Antibody Fv recognition of OsmC

The target was the bacterial osmotically inducible protein OsmC: MGVKISCDYLGDLRVRATHGPSGVELITDAPVDNQGKGESFSPTDLAATALASCILTILGIQARGLGLDFRGMRIEVEKHMTAQPPRRIAKLDVAIRMPAGIPEDLRPRLMRAAEACPVKQSLHPDTEIALVWEWR

The starting Fv, with each chain numbered sequentially, was: VH: QVQLVQSGAEVKKPGASVKVSCKAFGYTFTDYLMHWVRQAPGQGLEWVGWILPSDGRTNYAQKFQGRVTMTRDTSISTAYMELSRLRSDDTAVYYCAREDLALMSLDIWGQGTMVTVSS VL: DIQMTQSPSSVSASVGDRVTIACRASESINDFLNWYQQRPGKAPQLLIYAADKLYSGVPSRFSGSGSGTDFTLTINSLQPEDFATYYCQQGLILRTTFGGGTKLEIK

A model of the two together, with the target as the first chain:
């Protein structure tokens, strides 16, 4: 039912996370502006990454019912931290680039699906999330 | 004022084809997806397929693949569903229903067309 | 395709009662769950979209809840006009599917 994730502190502000069901691992590092070396994703970088990948995943699911090829979808996300306490993600600027060949009248459905992605729904309500779409 | 009006009841023999029409009123026909859903007597709702009126693209439930054809005529705001090689278990009320793509739901339904398949 | 399972298949209740109807999806559909009301001899009508949002003109005694795979429709203070069959439907993918329906009978 739940998904088990194990995290091990490796020293030097590095953490190894292991996805229980698959065994897949990833390594985090603290960001340079928070005493790290910036040599991998920081924890808040992973939160931004989770949003981007969640949006791409739900858009990919939409392709199941459309008979369209969504390969080539791309997201760029820019993370902005708060300038004042408490330290948190203040804003995520998300640029979503869709491939050619998507009928214009389906755009509202795709945008509605992206707005409802579970990671977006899970982020702090004061985090500003700006989705900007580029349609070809 | 927004409504979908379907063609009248049909009685067909096994092996025949039927073509049901669905005319849209009170909205821009090409702005919404059109679904077809059937309901056999005393049974639940069963999705047949959809058509995108702007370009005519379709998607059909696997059960109907090869027997159903959905078309539309945008000049008269009308969608059509044709079901061929009819069998007695195709006896059902056939509904058209538009999808509001921003709601991702079927917000307006036609009144239904009874198709009876019997010897 | 995504299978939708409704329970119960029928329920009897009195005017003024609170009734709940359950719907389960075979895989996560996030919030993309719709509810429809079908009165005898009529076409279905949209009642709730996005799991918990009332469609225009729907009385506030209707509410929806749930996310992921498990959803409920609740009718507070049942009225005589609520005698109908209720269907859930997943809207996540355009190859949509309906639950088997729940017939609500007024005692």
């Amino acid at each position: 039912m739940g998904v088990k994730i194990s995290c091990d502190y490796l020293g030097d502000l590095r953490v190894r996370a292991t996805h229980g069901p698959s065994g897949v691992e990833l390594i985090t590092d603290a960001p340079v502006d928070n005493q790290g070396k910036g040599e991998s994703f920081s924890p808040t970088d992973l939160a931004a990454t989770a949003l981007a990948s969640c949006i791409l995943t739900i858009l990919g699911i939409q392709a199941r019912g459309l008979g369209l090829d969504f390969r080539g979808m791309r997201i760029e996300v820019e993370k902005h931290m708060t300038a004042q306490p408490p330290r948190r993600i203040a804003k995520l600027d998300v640029a979503i680039r869709m491939p050619a060949g998507i009928p214009e009248d389906l755009r509202p459905r795709l945008m509605r699906a992206a707005e409802a992605c579970p990671v977006k729904q899970s982020l702090h309500p004061d985090t500003e999330i700006a989705l900007v779409w580029e349609w070809r | 004022q927004v409504q979908l009006v379907q063609s009248g009841a049909e009685v067909k023999k096994p092996g025949a084809s039927v073509k049901v029409s669905c005319k849209a009123f009170g909205y821009t026909f090409t702005d919404y997806l059109m679904h077809w859903v059937r309901q056999a007597p005393g049974q639940g709702l069963e999705w047949v397929g959809w058509i995108l009126p702007s370009d005519g693209r379709t998607n059909y439930a696997q059960k109907f693949q090869g027997r159903v054809t959905m078309t539309r005529d945008t000049s008269i705001s009308t969608a059509y569903m044709e079901l061929s090689r009819l069998r007695s278990d195709d006896t059902a009320v056939y509904y058209c229903a538009r999808e509001d793509l921003a709601l991702m739901s079927l917000d307006i339904w036609g009144q239904g067309t009874m198709v009876t398949v019997s010897s | 395709d995504i299978q939708m399972t409704q329970s119960p298949s029928s329920v009897s209740a009195s005017v003024g009662d609170r009734v709940t109807i359950a719907c389960r999806a075979s895989e996560s559909i996030n919030d993309f769950l719709n509810w429809y009301q079908q009165r005898p001899g009529k076409a279905p009508q949209l009642l709730i979209y996005a799991a918990d949002k009332l469609y225009s003109g729907v009385p506030s005694r209707f509410s929806g809840s749930g996310s992921g795979t498990d959803f409920t429709l609740t009718i507070n203070s049942l009225q005589p006009e609520d005698f109908a069959t209720y269907y859930c439907q997943q809207g996540l993918i355009l190859r949509t599917t309906f639950g088997g329906g729940t017939k609500l009978e007024i005692k």

All structures and binding effects described here were predicted by computation, and none was measured.

Step 1. VH L52H was predicted to weaken binding relative to the starting design, which remained the incumbent. Leu52 in CDR-H2 had rested against target Pro103, Asp105 and Leu106, whereas the histidine variant could not be placed reliably. A polar ring probably suited the proline and leucine surface less well than an aliphatic side chain.

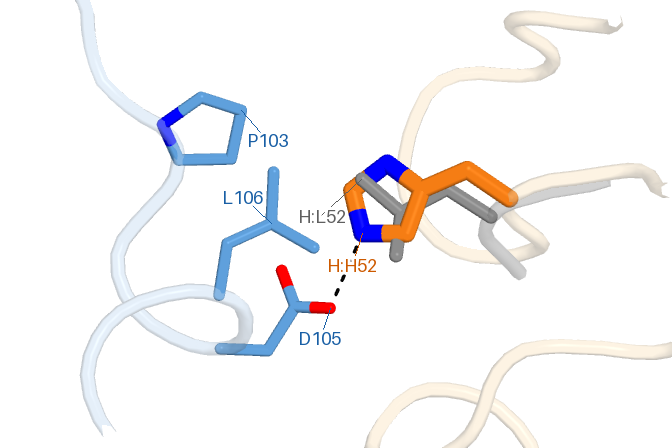
VH L52H beside target Pro103, Asp105 and Leu106, with the old side chain gray, the new one orange and the target residues blue. Only one of the repeated predictions is pictured each time, with dashes for its possible hydrogen bonds; only those that persist from model to model count as bonds in the text.

Step 2. VH W50L+D55L with VL N30W was predicted to impair binding. In CDR-H2, Trp50 had covered target Leu66 and Asp55 had grazed Pro103, while Asn30 in CDR-L1 had met target Pro118. The variant's binding geometry was uncertain. Removing one large ring or introducing another could have been responsible.

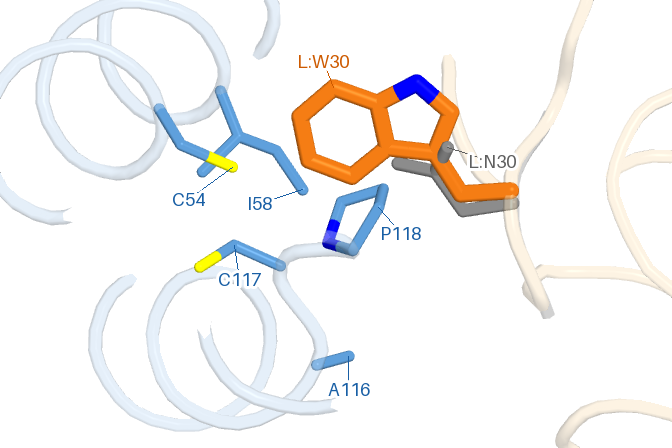
VL N30W near target Ile58, Ala116 and Pro118.

Step 3. VH L103V left predicted binding essentially unchanged and was not retained. Neither leucine nor valine at this CDR-H3 position made a persistent target contact, which plausibly explained the tolerance.

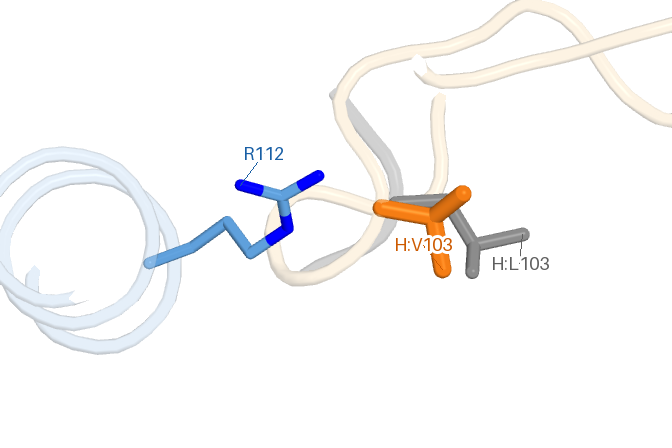
VH L103V with target Arg112.

Step 4. VH S54K+M104D with VL I93L was predicted to weaken binding greatly. VH Ser54 had hydrogen-bonded to target Asp105, VH Met104 had lain along target Arg109 and Arg112, and VL Ile93 had contacted target Ile61 and Arg64. Three contacting loops changed at once and no dependable complex emerged, so the loss could not be assigned to one mutation.

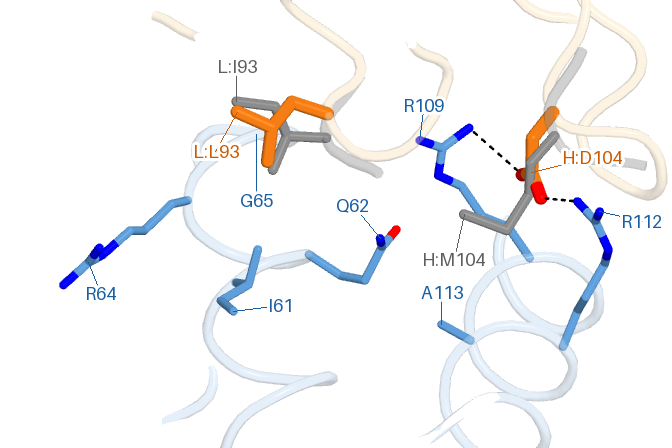
VH M104D and VL I93L near target Ile61, Arg64, Arg109 and Arg112.

Step 5. With VH S54Q, predicted binding stayed about level, and the incumbent stood. Like serine, the glutamine hydrogen-bonded to target Asp105, now through a backbone interaction, and it also packed against that residue. Elsewhere, VH Arg57 reached target Pro103 and VH Asn59 bonded to the backbone of target Gly65, but VH Leu101 lost target Leu106. These changes may have offset one another.

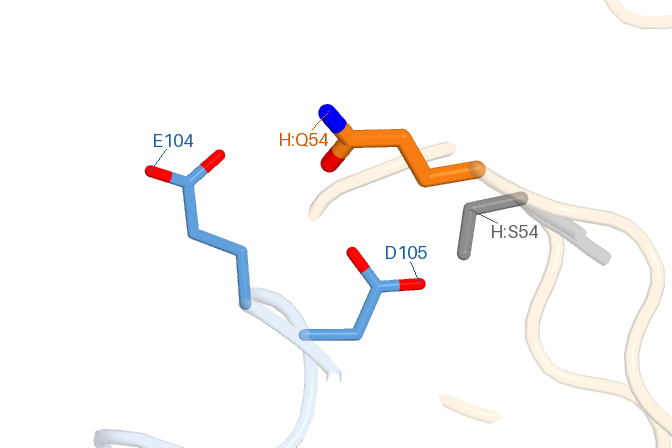
VH S54Q beside target Glu104 and Asp105.

Step 6. Combining VH N59H with VL L92N was predicted to impair binding severely. VH Asn59 had only brushed target Gly65, but Leu92 in CDR-L3 had packed against target Ile58 and Ile61 and made backbone hydrogen bonds to Gln62 and Arg109. The new contacts could not be established. Placing a polar amide against two isoleucines was a likely cost, although the histidine may also have contributed.

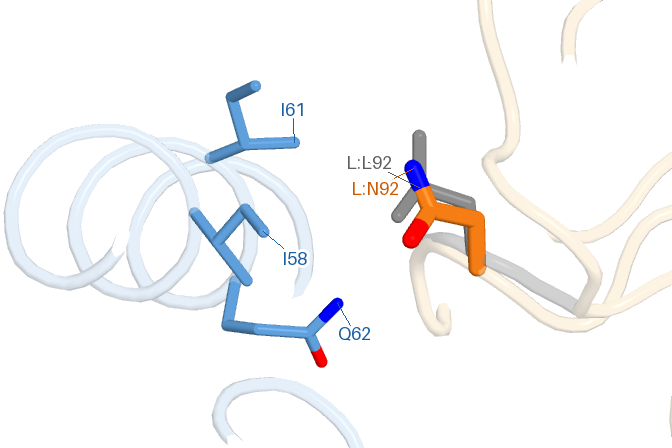
VL L92N near target Ile58, Ile61 and Gln62.

Step 7. The CDR-H3 mutations VH L101Y+A102M+L103Y were predicted to weaken binding. Tyrosine at VH 101 kept the leucine's contact with target Arg109 but exchanged Leu106 for Pro108. VH Met102 merely skimmed target Arg112, where alanine had skimmed both Pro108 and Arg112, and VH Tyr103 found no lasting partner. The added bulk apparently brought little useful packing to offset the lost contact between leucines.

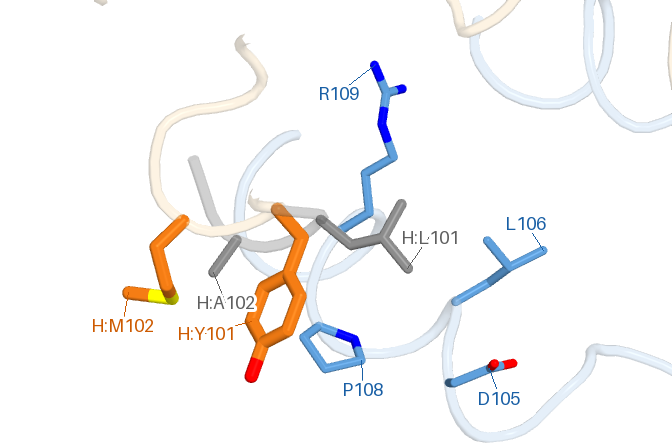
VH L101Y+A102M near target Leu106, Pro108 and Arg109.

Step 8. VL L94S+R95P, in CDR-L3, was predicted to impair binding. Leu94 had packed against target Leu66 and Arg109, whereas serine reached only Gly65. Proline gave up the contact that VL Arg95 had made with that glycine. The salt bridge from VL Glu27 to target Arg64 and the backbone hydrogen bond from VL Leu92 to target Arg109 also disappeared, suggesting that the light chain had shifted on the target.

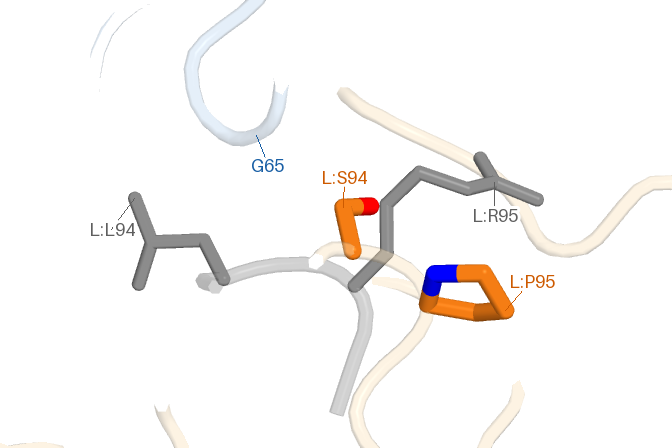
VL L94S+R95P beside target Gly65, with the old binder superimposed on the new pose.

Step 9. VH L103Y with VL N30M made no appreciable difference to predicted binding, and neither mutation was kept. VH 103 still lacked a stable contact. VL Met30 preserved the contact with target Pro118 and extended to Ile58, but this extra nonpolar packing brought the pair no net advantage.

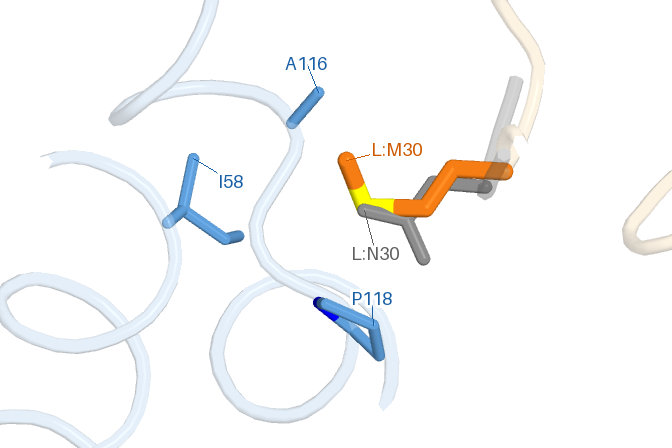
VL N30M near target Ile58, Ala116 and Pro118.

Step 10. On its own, VH M104D was predicted to weaken binding. Met104 in CDR-H3 had lain against target Arg109 and Arg112, yet an opposite charge there yielded no well-defined complex. Arginine offers a hydrocarbon stem as well as a charged tip. Methionine probably exploited that surface, while the short aspartate may have shed water without reaching a compensating salt bridge.

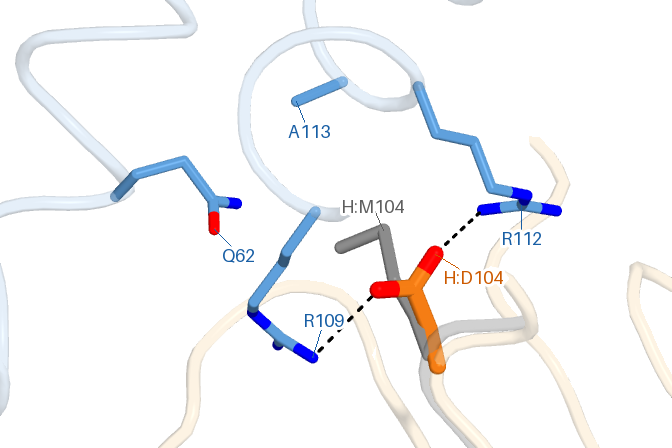
VH M104D near target Arg109, Arg112 and Ala113.

Step 11. The single mutation VL L94Y was predicted to impair binding sharply. Leucine had fitted against target Leu66 and Arg109, and with tyrosine the Fv had no reliable placement. Together with the serine-containing variant of step 8, this suggested a site suited to a medium-sized aliphatic group, with little room for a rigid phenol ring.

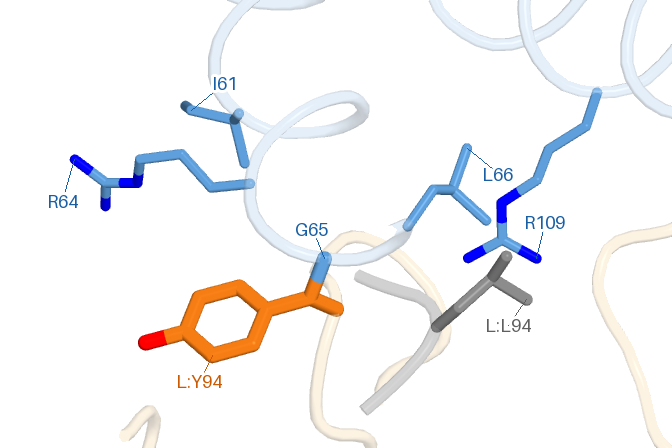
VL L94Y near target Ile61, Gly65, Leu66 and Arg109.

Step 12. VL N30L was predicted to strengthen binding, and the variant became the incumbent. Leucine retained the asparagine's contact with target Pro118 and added Ile58, plausibly matching this nonpolar patch better than an amide. Methionine had reached the same residues in step 9, so the contacts alone did not explain the difference. Leucine's branched, less flexible shape may have mattered, as may the second mutation in that earlier step.

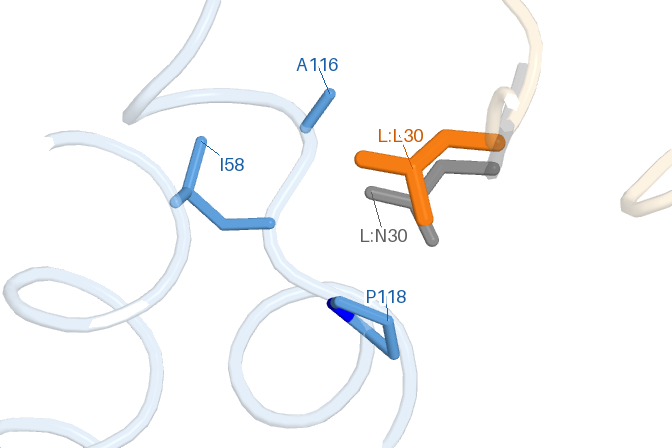
VL N30L near target Ile58, Ala116 and Pro118.

Step 13. Against the new incumbent, VH S54R with VL F32H was predicted to weaken binding. VH Arg54 replaced the serine's hydrogen bond to target Asp105 with packing and a salt bridge, while VH Leu52 lost touch with that aspartate. In CDR-L1, Phe32 had covered target Arg112, Ala113 and Ala116, but histidine only grazed Ala116. The lost packing may have outweighed the new ion pair.

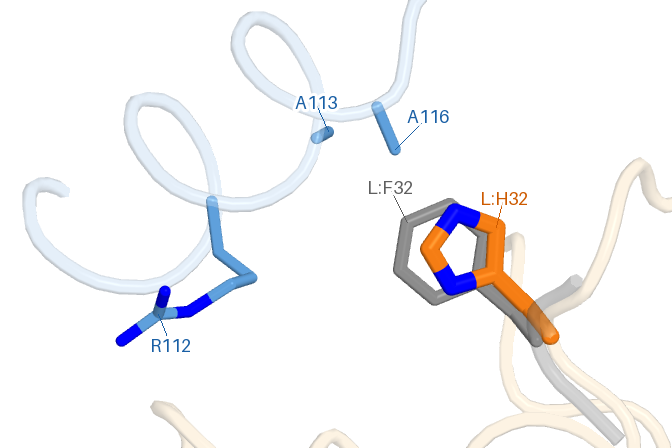
VL F32H near target Arg112, Ala113 and Ala116.

Step 14. Together, VL F32I+L92F+I93V were predicted to improve binding, and all three were carried forward. VL Phe92 kept the backbone hydrogen bonds to target Gln62 and Arg109 and covered both Ile58 and Ile61, where the incumbent's leucine had covered only Ile61. VL Leu30 also gained target Ala116. However, VL Ile32 only skimmed the former phenylalanine's partners, and VL Val93 traded packing against target Ile61 and Arg64 for glancing contacts with Ile61, Gln62 and Arg109. The larger ring may have fitted well alongside two smaller residues, but no mutation was isolated.

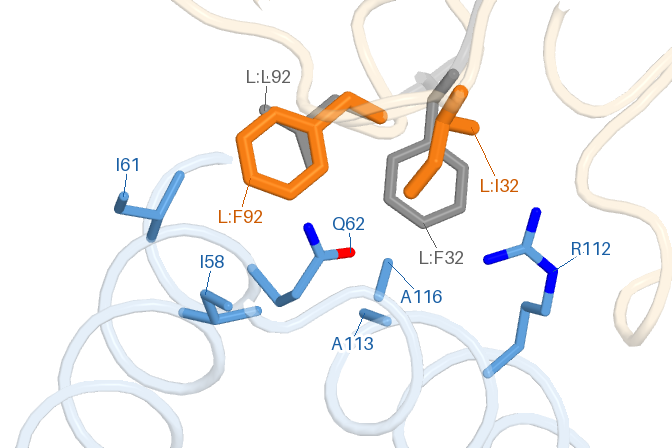
VL L92F+F32I near target Ile58, Ile61, Gln62, Arg112, Ala113 and Ala116.

Step 15. VH D31S with VL G91D was predicted to strengthen binding and gave a new incumbent. Asp91 in CDR-L3 kept the glycine's backbone hydrogen bond to target Arg109 and added a salt bridge to it. Ser31 in CDR-H1 lightly touched target Asp105, where aspartate had made no regular contact. VH Arg57 gained hydrogen bonds to the backbone of target Leu66 and Gly67 and packed against Leu68. Meanwhile, VH Leu52 lost target Asp105, and VL Glu27 lost its salt bridge to target Arg64. The new ion pair offered a plausible explanation, although removing a negative charge near target Asp105 could also have helped.

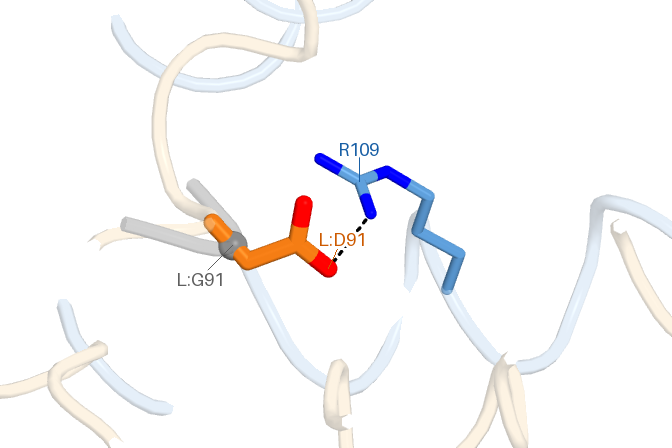
VL G91D beside target Arg109.

Step 16. VL F92M was predicted to impair binding and was not adopted. Both side chains packed against target Ile61, and the backbone hydrogen bond to Gln62 survived, but the one to Arg109 was lost. The ring may have held CDR-L3 in register more effectively than flexible methionine, as the original leucine also appeared to do.

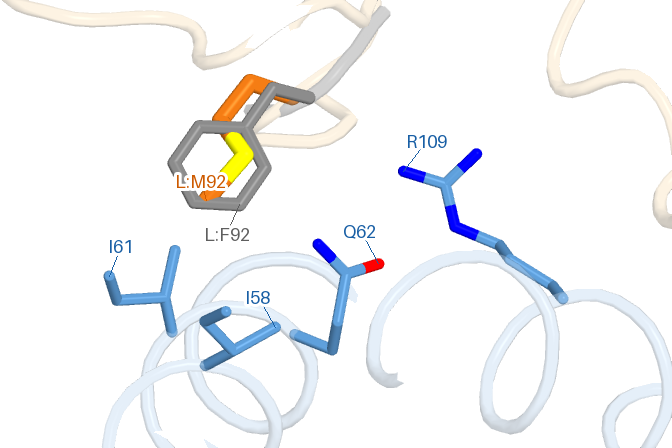
VL F92M near target Ile58, Ile61, Gln62 and Arg109.

Step 17. VH R57I with VL D31W was predicted to weaken binding drastically. In the incumbent, VH Arg57 had engaged the target from Leu66 to Leu68, and VL Asp31 had formed a salt bridge with target Arg112. No trustworthy arrangement was found for the variant. Neither hydrophobic replacement could be expected to reproduce those polar interactions, though their separate costs remained unknown.

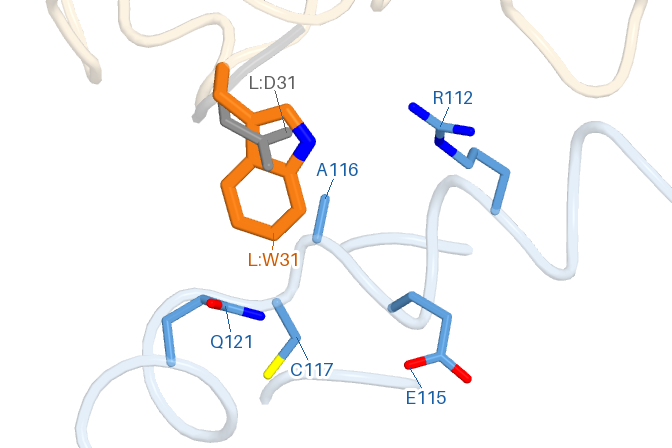
VL D31W near target Arg112, Glu115 and Ala116.

The best design overall was the incumbent from step 15, carrying VH D31S and VL N30L+F32I+G91D+L92F+I93V. These mutations together were predicted to improve binding greatly over the start, with moderate confidence in the modelled interface.

Its sequence was: VH: QVQLVQSGAEVKKPGASVKVSCKAFGYTFTSYLMHWVRQAPGQGLEWVGWILPSDGRTNYAQKFQGRVTMTRDTSISTAYMELSRLRSDDTAVYYCAREDLALMSLDIWGQGTMVTVSS VL: DIQMTQSPSSVSASVGDRVTIACRASESILDILNWYQQRPGKAPQLLIYAADKLYSGVPSRFSGSGSGTDFTLTINSLQPEDFATYYCQQDFVLRTTFGGGTKLEIK

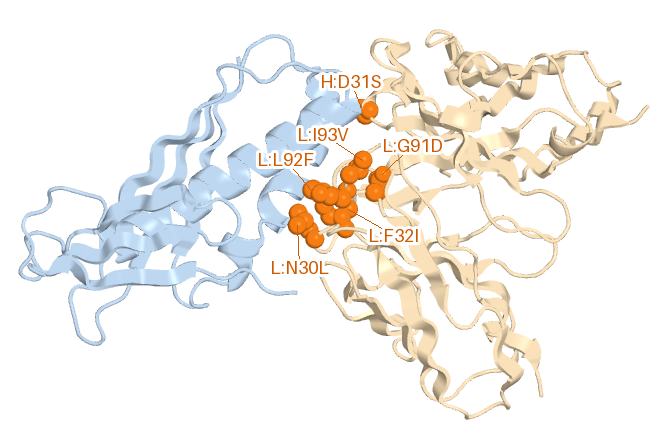
The whole final complex, with the target pale blue, the binder pale orange and the side chains that differ from the start shown as orange spheres.

The predictions favored a binder that surrounded target Arg109 with both charge and nonpolar surface. VH Glu99 and VL Asp91 supplied salt bridges, VL 91 and 92 made backbone hydrogen bonds, and VH Leu101, VH Met104 and VL Leu94 provided packing. Around this center, they favored hydrophobic side chains: VL Leu30 against target Ile58, Ala116 and Pro118, VL Phe92 against target Ile61, VH Trp50 against target Leu66, and VH Leu52 against target Pro103 and Leu106. Polar partners completed the interface, with VL Asp31 meeting target Arg112, VH Ser54 meeting target Asp105, and VH Arg57 and Asn59 bonding to the target backbone from Gly65 to Gly67.

The predictions disfavored histidine at VH 52, aspartate at VH 104, methionine at VL 92 and especially tyrosine at VL 94. Less directly, combined mutations argued against small polar residues at VL 92 and 94 and against replacing both VH Arg57 and VL Asp31 with hydrophobic residues. VH 103 offered little to gain. Near the target's arginines, the favored designs added an acidic group where it could form a salt bridge while leaving the packing residues in place.